# Reshaping a minibinder against a haloacid dehalogenase

The target is a haloacid dehalogenase from Cuniculiplasma.

Target sequence: MSNKSAKVIIWDFDGTIYHSEESYREYAKCIGSLMKDNESFADKSMQVINDKKNEIGDDGWAIIANLASGYVTKEEMDMCFARTREKMNDGKIPVNLQSTAVRILNIRDVKHILLTNTPEKYAIPLLENFGIKNLFYRIVCSAKKPDSFKNIVNDLLRDEDTLPEDVLSIGDNYRNDILPSMEMGFKTVFIQNYQRSSIADLTVRKLDEAIPYIENFVKG

Starting minibinder: MSKLEELRALLAELREQMERMKKGDPTDEDVEAIVATYSRALKVKLALLKEVRQNGSDPASAAALEEAKAVLKEADAFVTKVRVEKFRQ

In silico complex, binder last:
Amino acid sequence: MSNKSAKVIIWDFDGTIYHSEESYREYAKCIGSLMKDNESFADKSMQVINDKKNEIGDDGWAIIANLASGYVTKEEMDMCFARTREKMNDGKIPVNLQSTAVRILNIRDVKHILLTNTPEKYAIPLLENFGIKNLFYRIVCSAKKPDSFKNIVNDLLRDEDTLPEDVLSIGDNYRNDILPSMEMGFKTVFIQNYQRSSIADLTVRKLDEAIPYIENFVKG
Amino acid sequence: MSKLEELRALLAELREQMERMKKGDPTDEDVEAIVATYSRALKVKLALLKEVRQNGSDPASAAALEEAKAVLKEADAFVTKVRVEKFRQ
Repeated sequence: MSNKSAKVIIWDFDGTIYHSEESYREYAKCIGSLMKDNESFADKSMQVINDKKNEIGDDGWAIIANLASGYVTKEEMDMCFARTREKMNDGKIPVNLQSTAVRILNIRDVKHILLTNTPEKYAIPLLENFGIKNLFYRIVCSAKKPDSFKNIVNDLLRDEDTLPEDVLSIGDNYRNDILPSMEMGFKTVFIQNYQRSSIADLTVRKLDEAIPYIENFVKG
Repeated sequence: MSKLEELRALLAELREQMERMKKGDPTDEDVEAIVATYSRALKVKLALLKEVRQNGSDPASAAALEEAKAVLKEADAFVTKVRVEKFRQ
């Protein structure tokens, strides 16, 4: 008697499981404070993030970093990232858990894996505060996507006897989440928050729109 | 034309587009053109990867896929830089 095929959903964290426009604003404000002649950097950055038309980064963090490039150092951007993440963890910046993500995470017929570039010290407290940490089969922080994506996922699935078509990747960052998943033959749900020419099995504007596809993926 | 031959041609086109755009002030049409070439090259790369998974790899396909990884990464970064620079104007 054969066992049921093990299906896996790989999740991005930032901008997929939760949203926080305030985190983008705070990050941009910190960076702007380091610029001598750009007092409006935060406002301009938020306009680009909210415009959705001019894709200059794959997520709000990347957009701000790209707009700041050449005006501040990488070390300064890293410092502002850390300060912003600390404020998110301390409850000083609202983070809005997506109820649809919780609904999908409660599907127990699949193994849920979190794969995030966010360091453990920032990701784990948010997961605990959301009450969803225990819904993940595996949590990988500081993943260094996209470069390490394939190696990490191959290691995670080495003993699972999981075929590529039994893996679904959900994320809002095309470069980090969707492209490497497509290259590995996984099913993909791209949450397109910003305009980008893209190839994915399903592209949606909101995670809610993906529920029928995800439920069908689970049932096989 | 094989997917390998098509991929090589598209990568060469991407390199040429980048070189031309570096020499001048790239227009919106230049950006649209390189994005279209990028998207087509990505589609062909993914199709070749599928063939390799089904039929096994050979040295020529492996080399082209590795080159595609580098060129597409470079083109993506280049387009981002151009878009940021145009936004700042």

All structures and binding effects here are computed, not measured, and may be mistaken.

## Round 1: L42->F

The replacement L42->F, on the binder's helix 2, decreases predicted affinity. Leucine rests against the target's L179 and I199. Phenylalanine keeps L179 but trades I199 for M182 and E183, suggesting that the rigid ring fits this hydrophobic patch less well. The starting design remains the current lead.

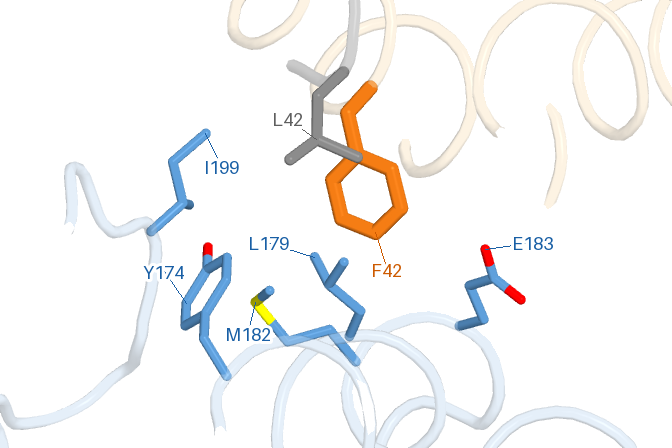
L42->F, with the old side chain gray, the new one orange, and target residues Y174, L179, M182, E183 and I199 blue. Only one of the repeated predictions is pictured each time, with dashes for its possible hydrogen bonds; a bond that most other predictions lack is treated as absent in the text.

## Round 2: V84->R

With V84->R, on helix 3, predicted affinity decreases sharply. The small valine sits against the target's N66, where a long, charged arginine may have no room. The variant has no reliably predicted binding position, so crowding is only an inference.

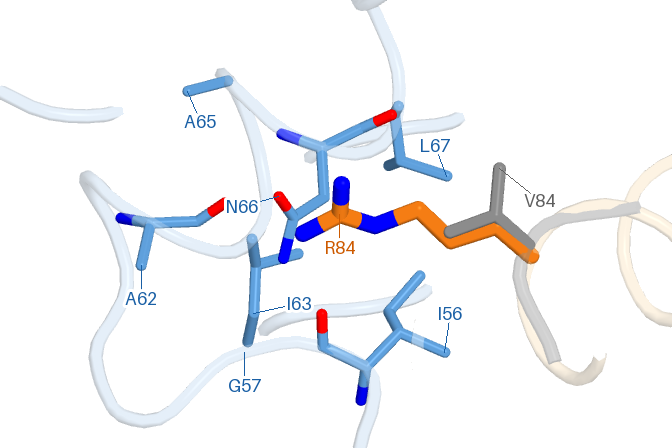
V84->R laid onto the earlier design's pose, near target residues including I56, N66 and L67.

## Round 3: D76->H and R88->W

Together, D76->H and R88->W on helix 3 increase predicted affinity. Position 76 gives up a salt bridge to the target's R196 and lies against R175 instead.

At position 88, arginine touches the target's Y71 and hydrogen-bonds to the backbone of L67 and S69. Tryptophan keeps Y71 and the L67 bond while adding M35 and F41. Its broad ring can cover hydrophobic surface and still donate a hydrogen bond, a plausible advantage, though either replacement could drive the gain. Both enter the current lead.

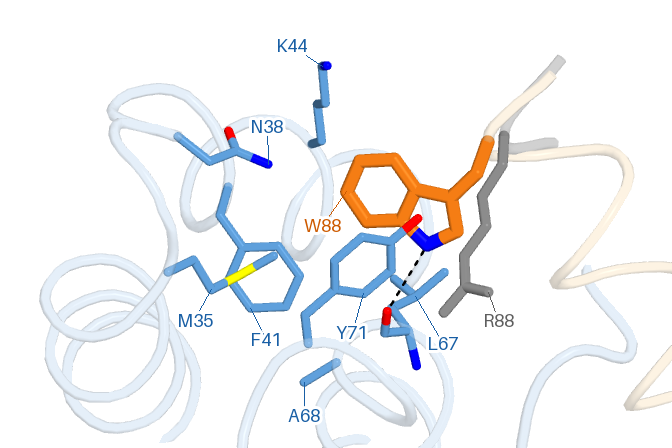
R88->W among target residues including M35, F41, L67 and Y71.

## Round 4: H76->S and F87->H

Predicted affinity decreases with H76->S and F87->H. Serine loses the target's R175 and finds no lasting partner. The binder's F87 spans the target's K44, V48 and L67, whereas the smaller, more polar histidine reaches only L67. Lost packing at either position could explain the result.

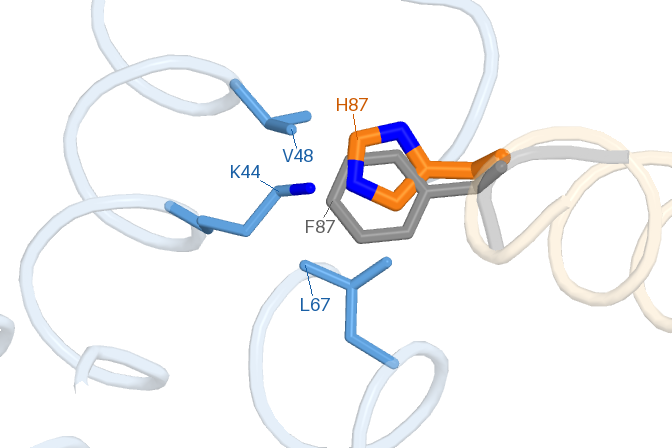
F87->H beside the target's K44, V48 and L67.

## Round 5: V84->F

V84->F brings a large decrease in predicted affinity. Valine fits against the target's N66, but the phenylalanine variant cannot be placed on the target with confidence. Since a charged side chain and an aromatic one both fare badly here, size is the likelier problem.

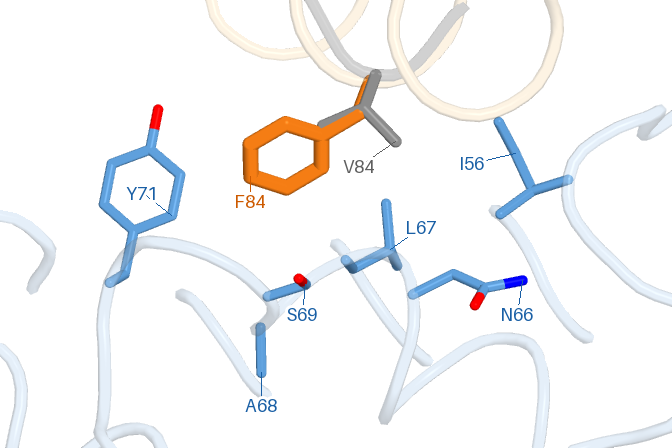
V84->F with target residues including I56, N66, L67 and Y71.

## Round 6: W88->I

After W88->I, predicted affinity decreases steeply. Isoleucine keeps the target's Y71 but loses M35, F41 and the hydrogen bond to the L67 backbone. Being hydrophobic is apparently not enough: this single replacement suggests that tryptophan's reach, its ring NH, or both matter.

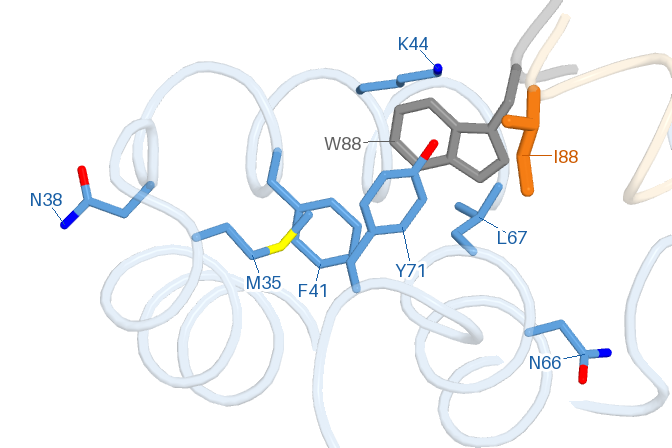
W88->I with target residues including M35, F41, L67 and Y71.

## Round 7: R53->S and R83->I

Pairing R53->S on helix 2 with R83->I on helix 3 greatly decreases predicted affinity. Serine loses the hydrogen bond to the backbone of the target's E183, and isoleucine cannot keep the salt bridge to E55. The binder docks differently, with its I83 against the target's S197, S198 and I199. One or both arginines may help set its orientation.

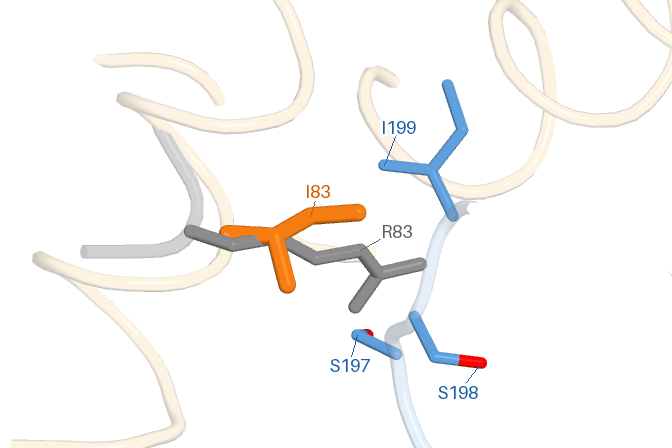
R83->I near the target's S197, S198 and I199, with the old binder laid onto the new pose.

## Round 8: R83->V

On its own, R83->V decreases predicted affinity by a wide margin, and no dependable binding arrangement emerges. Arginine here lies close to the target's positively charged R196, but it also leans on E55 and forms a salt bridge with it. That pairing seems to outweigh any repulsion.

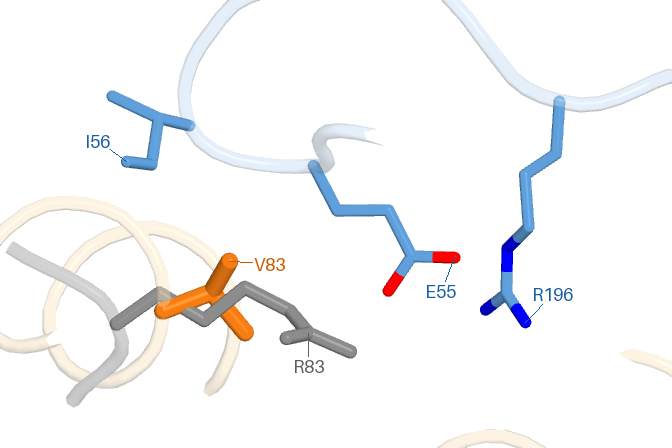
R83->V laid onto the earlier design's pose, beside the target's E55, I56 and R196.

## Round 9: K45->E and T80->S

Combining K45->E on helix 2 with T80->S on helix 3 decreases predicted affinity. Reversing the charge at 45 removes a salt bridge to the target's E183, leaving glutamate just grazing L179. Threonine at 80 only brushes the target's I56 and N66, while serine contacts I56 and hydrogen-bonds to its backbone. The lost salt bridge may cost more than this bond returns, but the effects cannot be separated.

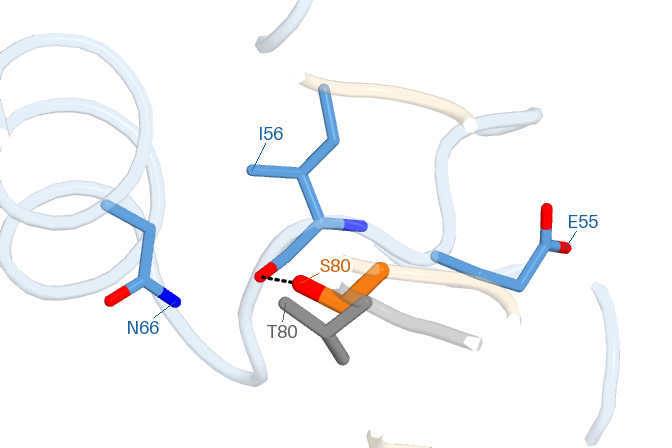
T80->S next to the target's E55, I56 and N66.

## Round 10: K43->E

K43->E, on helix 2, leaves predicted affinity essentially unchanged. Both side chains lie against the target's I199, probably through their carbon stems, which would make the charge at the tip unimportant. The current lead keeps lysine.

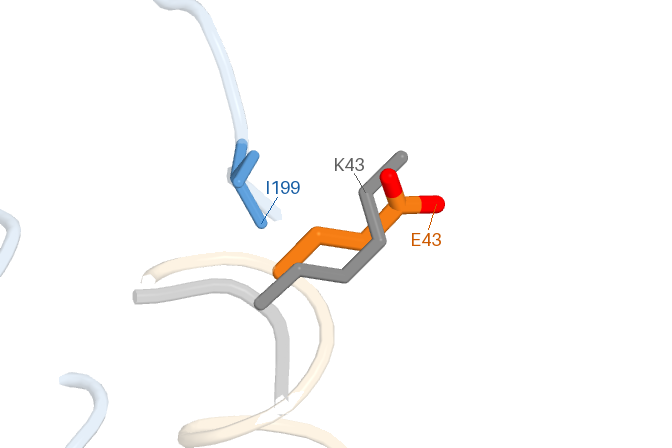
K43->E beside the target's I199.

## Round 11: L46->F and R53->E

Predicted affinity decreases when helix 2 takes L46->F and R53->E. Leucine at 46 touches the target's M182 and I199; phenylalanine keeps M182 but exchanges I199 for L179 and E183. Glutamate at 53 cannot donate arginine's hydrogen bond to the target's E183 backbone and only skims G185. The binder's L49 also loses its contact with E183. Either replacement could be responsible.

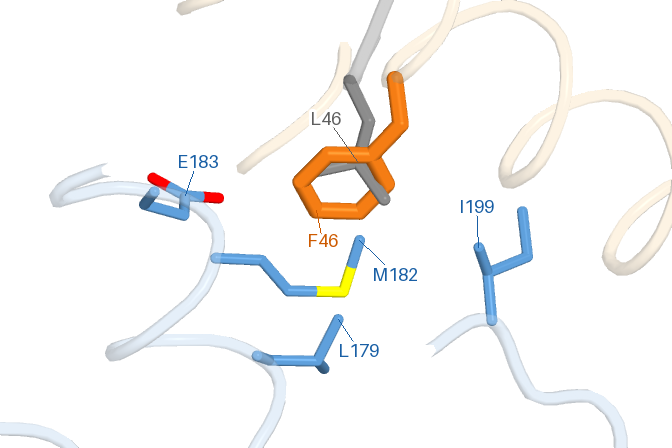
L46->F with the target's L179, M182, E183 and I199.

## Round 12: T80->I

T80->I increases predicted affinity. Where threonine hardly reaches the target's I56 and N66, isoleucine settles against both. It keeps threonine's branched shape but is larger and nonpolar, so it probably fills a small gap. Elsewhere, the binder's E32 gains a salt bridge to the target's R196. I80 joins the current lead.

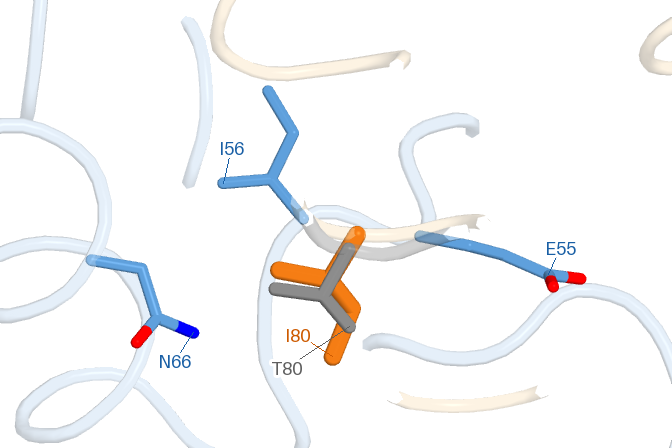
T80->I next to the target's E55, I56 and N66.

## Round 13: K45->H and L49->F

With K45->H and L49->F on helix 2, predicted affinity increases. Both face the target's E183: histidine turns the salt bridge into a hydrogen bond, and phenylalanine takes over leucine's packing.

Nearby, the binder's L46 gains the target's L179, and its R53 gains M184 and G185. The target's R196 loses its salt bridge to the binder's E32 but is no longer close to R83's like charge. Helix 2 may sit more snugly, though neither replacement can be credited alone. Both are carried forward.

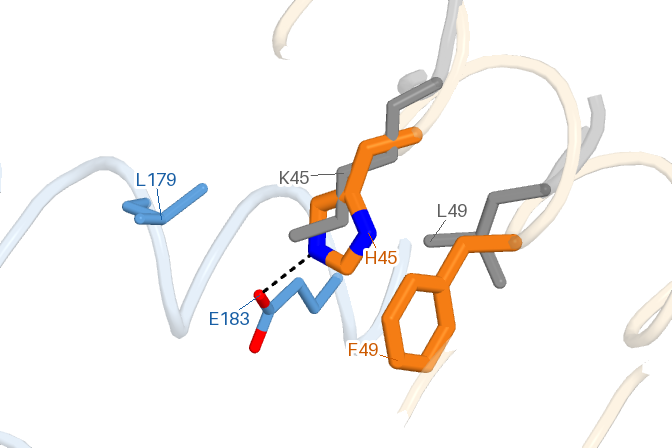
K45->H and L49->F with the target's L179 and E183.

## Round 14: K73->E

The replacement K73->E, on helix 3, sharply decreases predicted affinity. Lysine makes only glancing contact with the target's D147 and R175, while glutamate forms a salt bridge with R175. However, the binder's Y38 switches its hydrogen bond from R175 to R196, and its H45 and L46 lose the target's E183 and L179, respectively. The new charge pair appears to come at helix 2's expense.

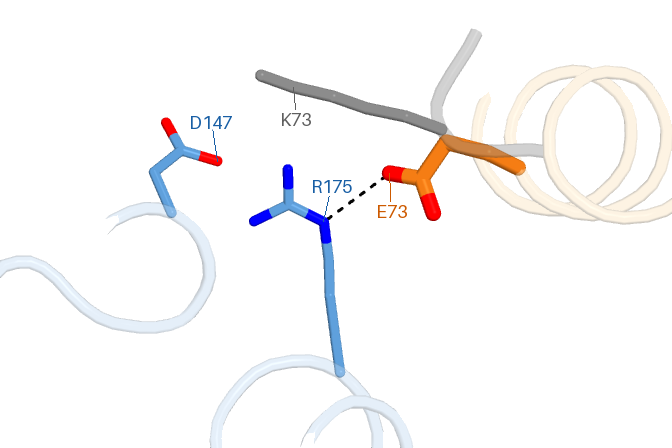
K73->E near the target's D147 and R175.

## Round 15: L42->M and F87->L

A decrease in predicted affinity follows L42->M and F87->L. In the current lead, L42 touches the target's Y174, L179 and I199; methionine holds only L179. Leucine at 87 keeps the target's K44 but loses V48 and L67. Both replacements stay hydrophobic, so poorer shape matching at one or both sites is a likely cause.

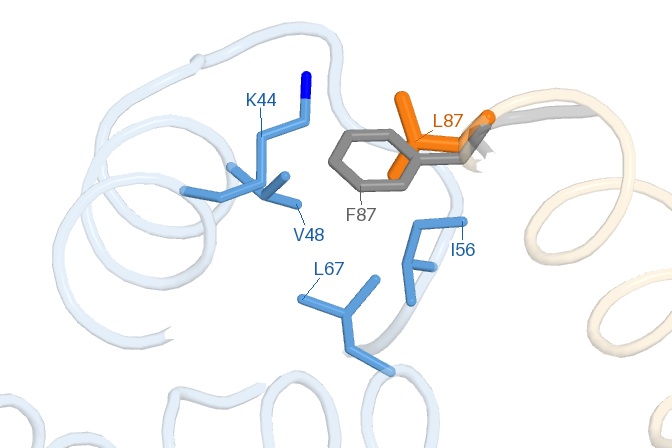
F87->L with the target's K44, V48, I56 and L67.

## Round 16: R53->I and H76->W

Predicted affinity holds about steady with R53->I and H76->W. Isoleucine keeps the target's M184 but loses G185 and the backbone hydrogen bonds to M182 and E183. Tryptophan keeps the target's R175 and trades histidine's hydrogen bond to D58 for packing against E55. New packing may offset the lost bonds. Neither replacement is kept.

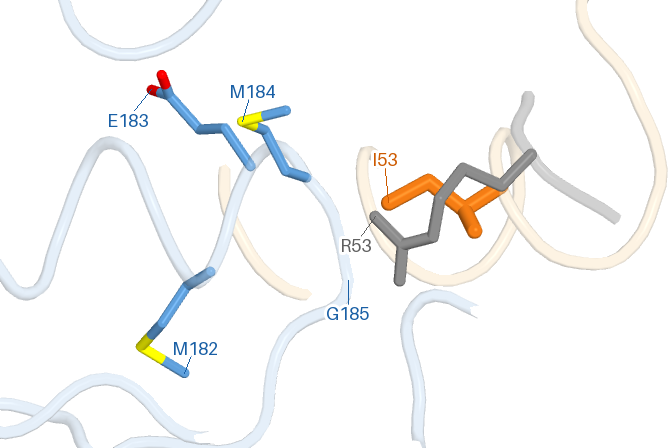
R53->I beside the target's M182, E183, M184 and G185.

## Round 17: K73->Y

K73->Y decreases predicted affinity. Unlike the loosely engaged lysine, tyrosine presses against the target's R175 and L179, and the binder shifts. Its K50 gains a salt bridge to the target's D201, but its H45 and R53 lose hydrogen bonds to E183 and the M182 backbone, and its L46 leaves L179. As with glutamate, closer contact here seems to unsettle helix 2.

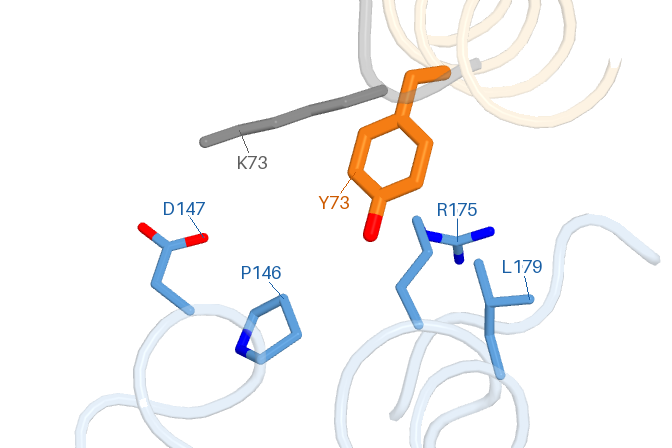
K73->Y with the target's P146, D147, R175 and L179.

## The final design

The best design comes from round 13 and carries K45->H, L49->F, D76->H, T80->I and R88->W. Its predicted affinity is far higher than the starting design's, and its interface is modelled with confidence.

Final sequence: MSKLEELRALLAELREQMERMKKGDPTDEDVEAIVATYSRALKVHLALFKEVRQNGSDPASAAALEEAKAVLKEAHAFVIKVRVEKFWQ

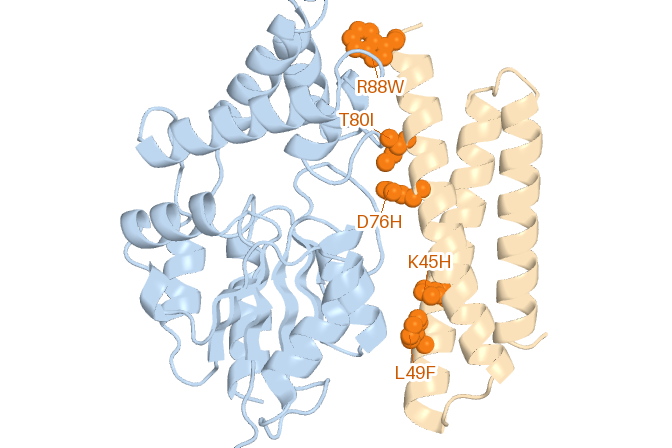
The whole final complex, with the target pale blue, the binder pale orange, and side chains that differ from the start as orange spheres.

## What this target wants from a binder

On the binder's helix 3, the predictions favor tryptophan at 88, covering the target's F41, K44 and Y71 and bonding to the L67 backbone. They also favor a compact valine at 84 against N66, isoleucine at 80 against I56 and N66, and arginine at 83 beside E55. Single replacements support each choice. Paired replacements suggest phenylalanine at 87 for the target's K44, V48 and L67, and a ring such as histidine at 76 for R175.

On helix 2, the predictions favor leucines at 42 and 46 for the hydrophobic patch around the target's L179 and I199, and the binder's H45 and F49 together against E183. Arginine at 53 bonds to the neighboring target backbone, though isoleucine is tolerated alongside tryptophan at 76. Position 43 accepts either charge.

The predictions argue against bulk at binder position 84, smaller side chains at 83, 87 or 88, and phenylalanine at 42. They also disfavor glutamate or tyrosine at 73, where a new local contact comes with losses elsewhere in the interface.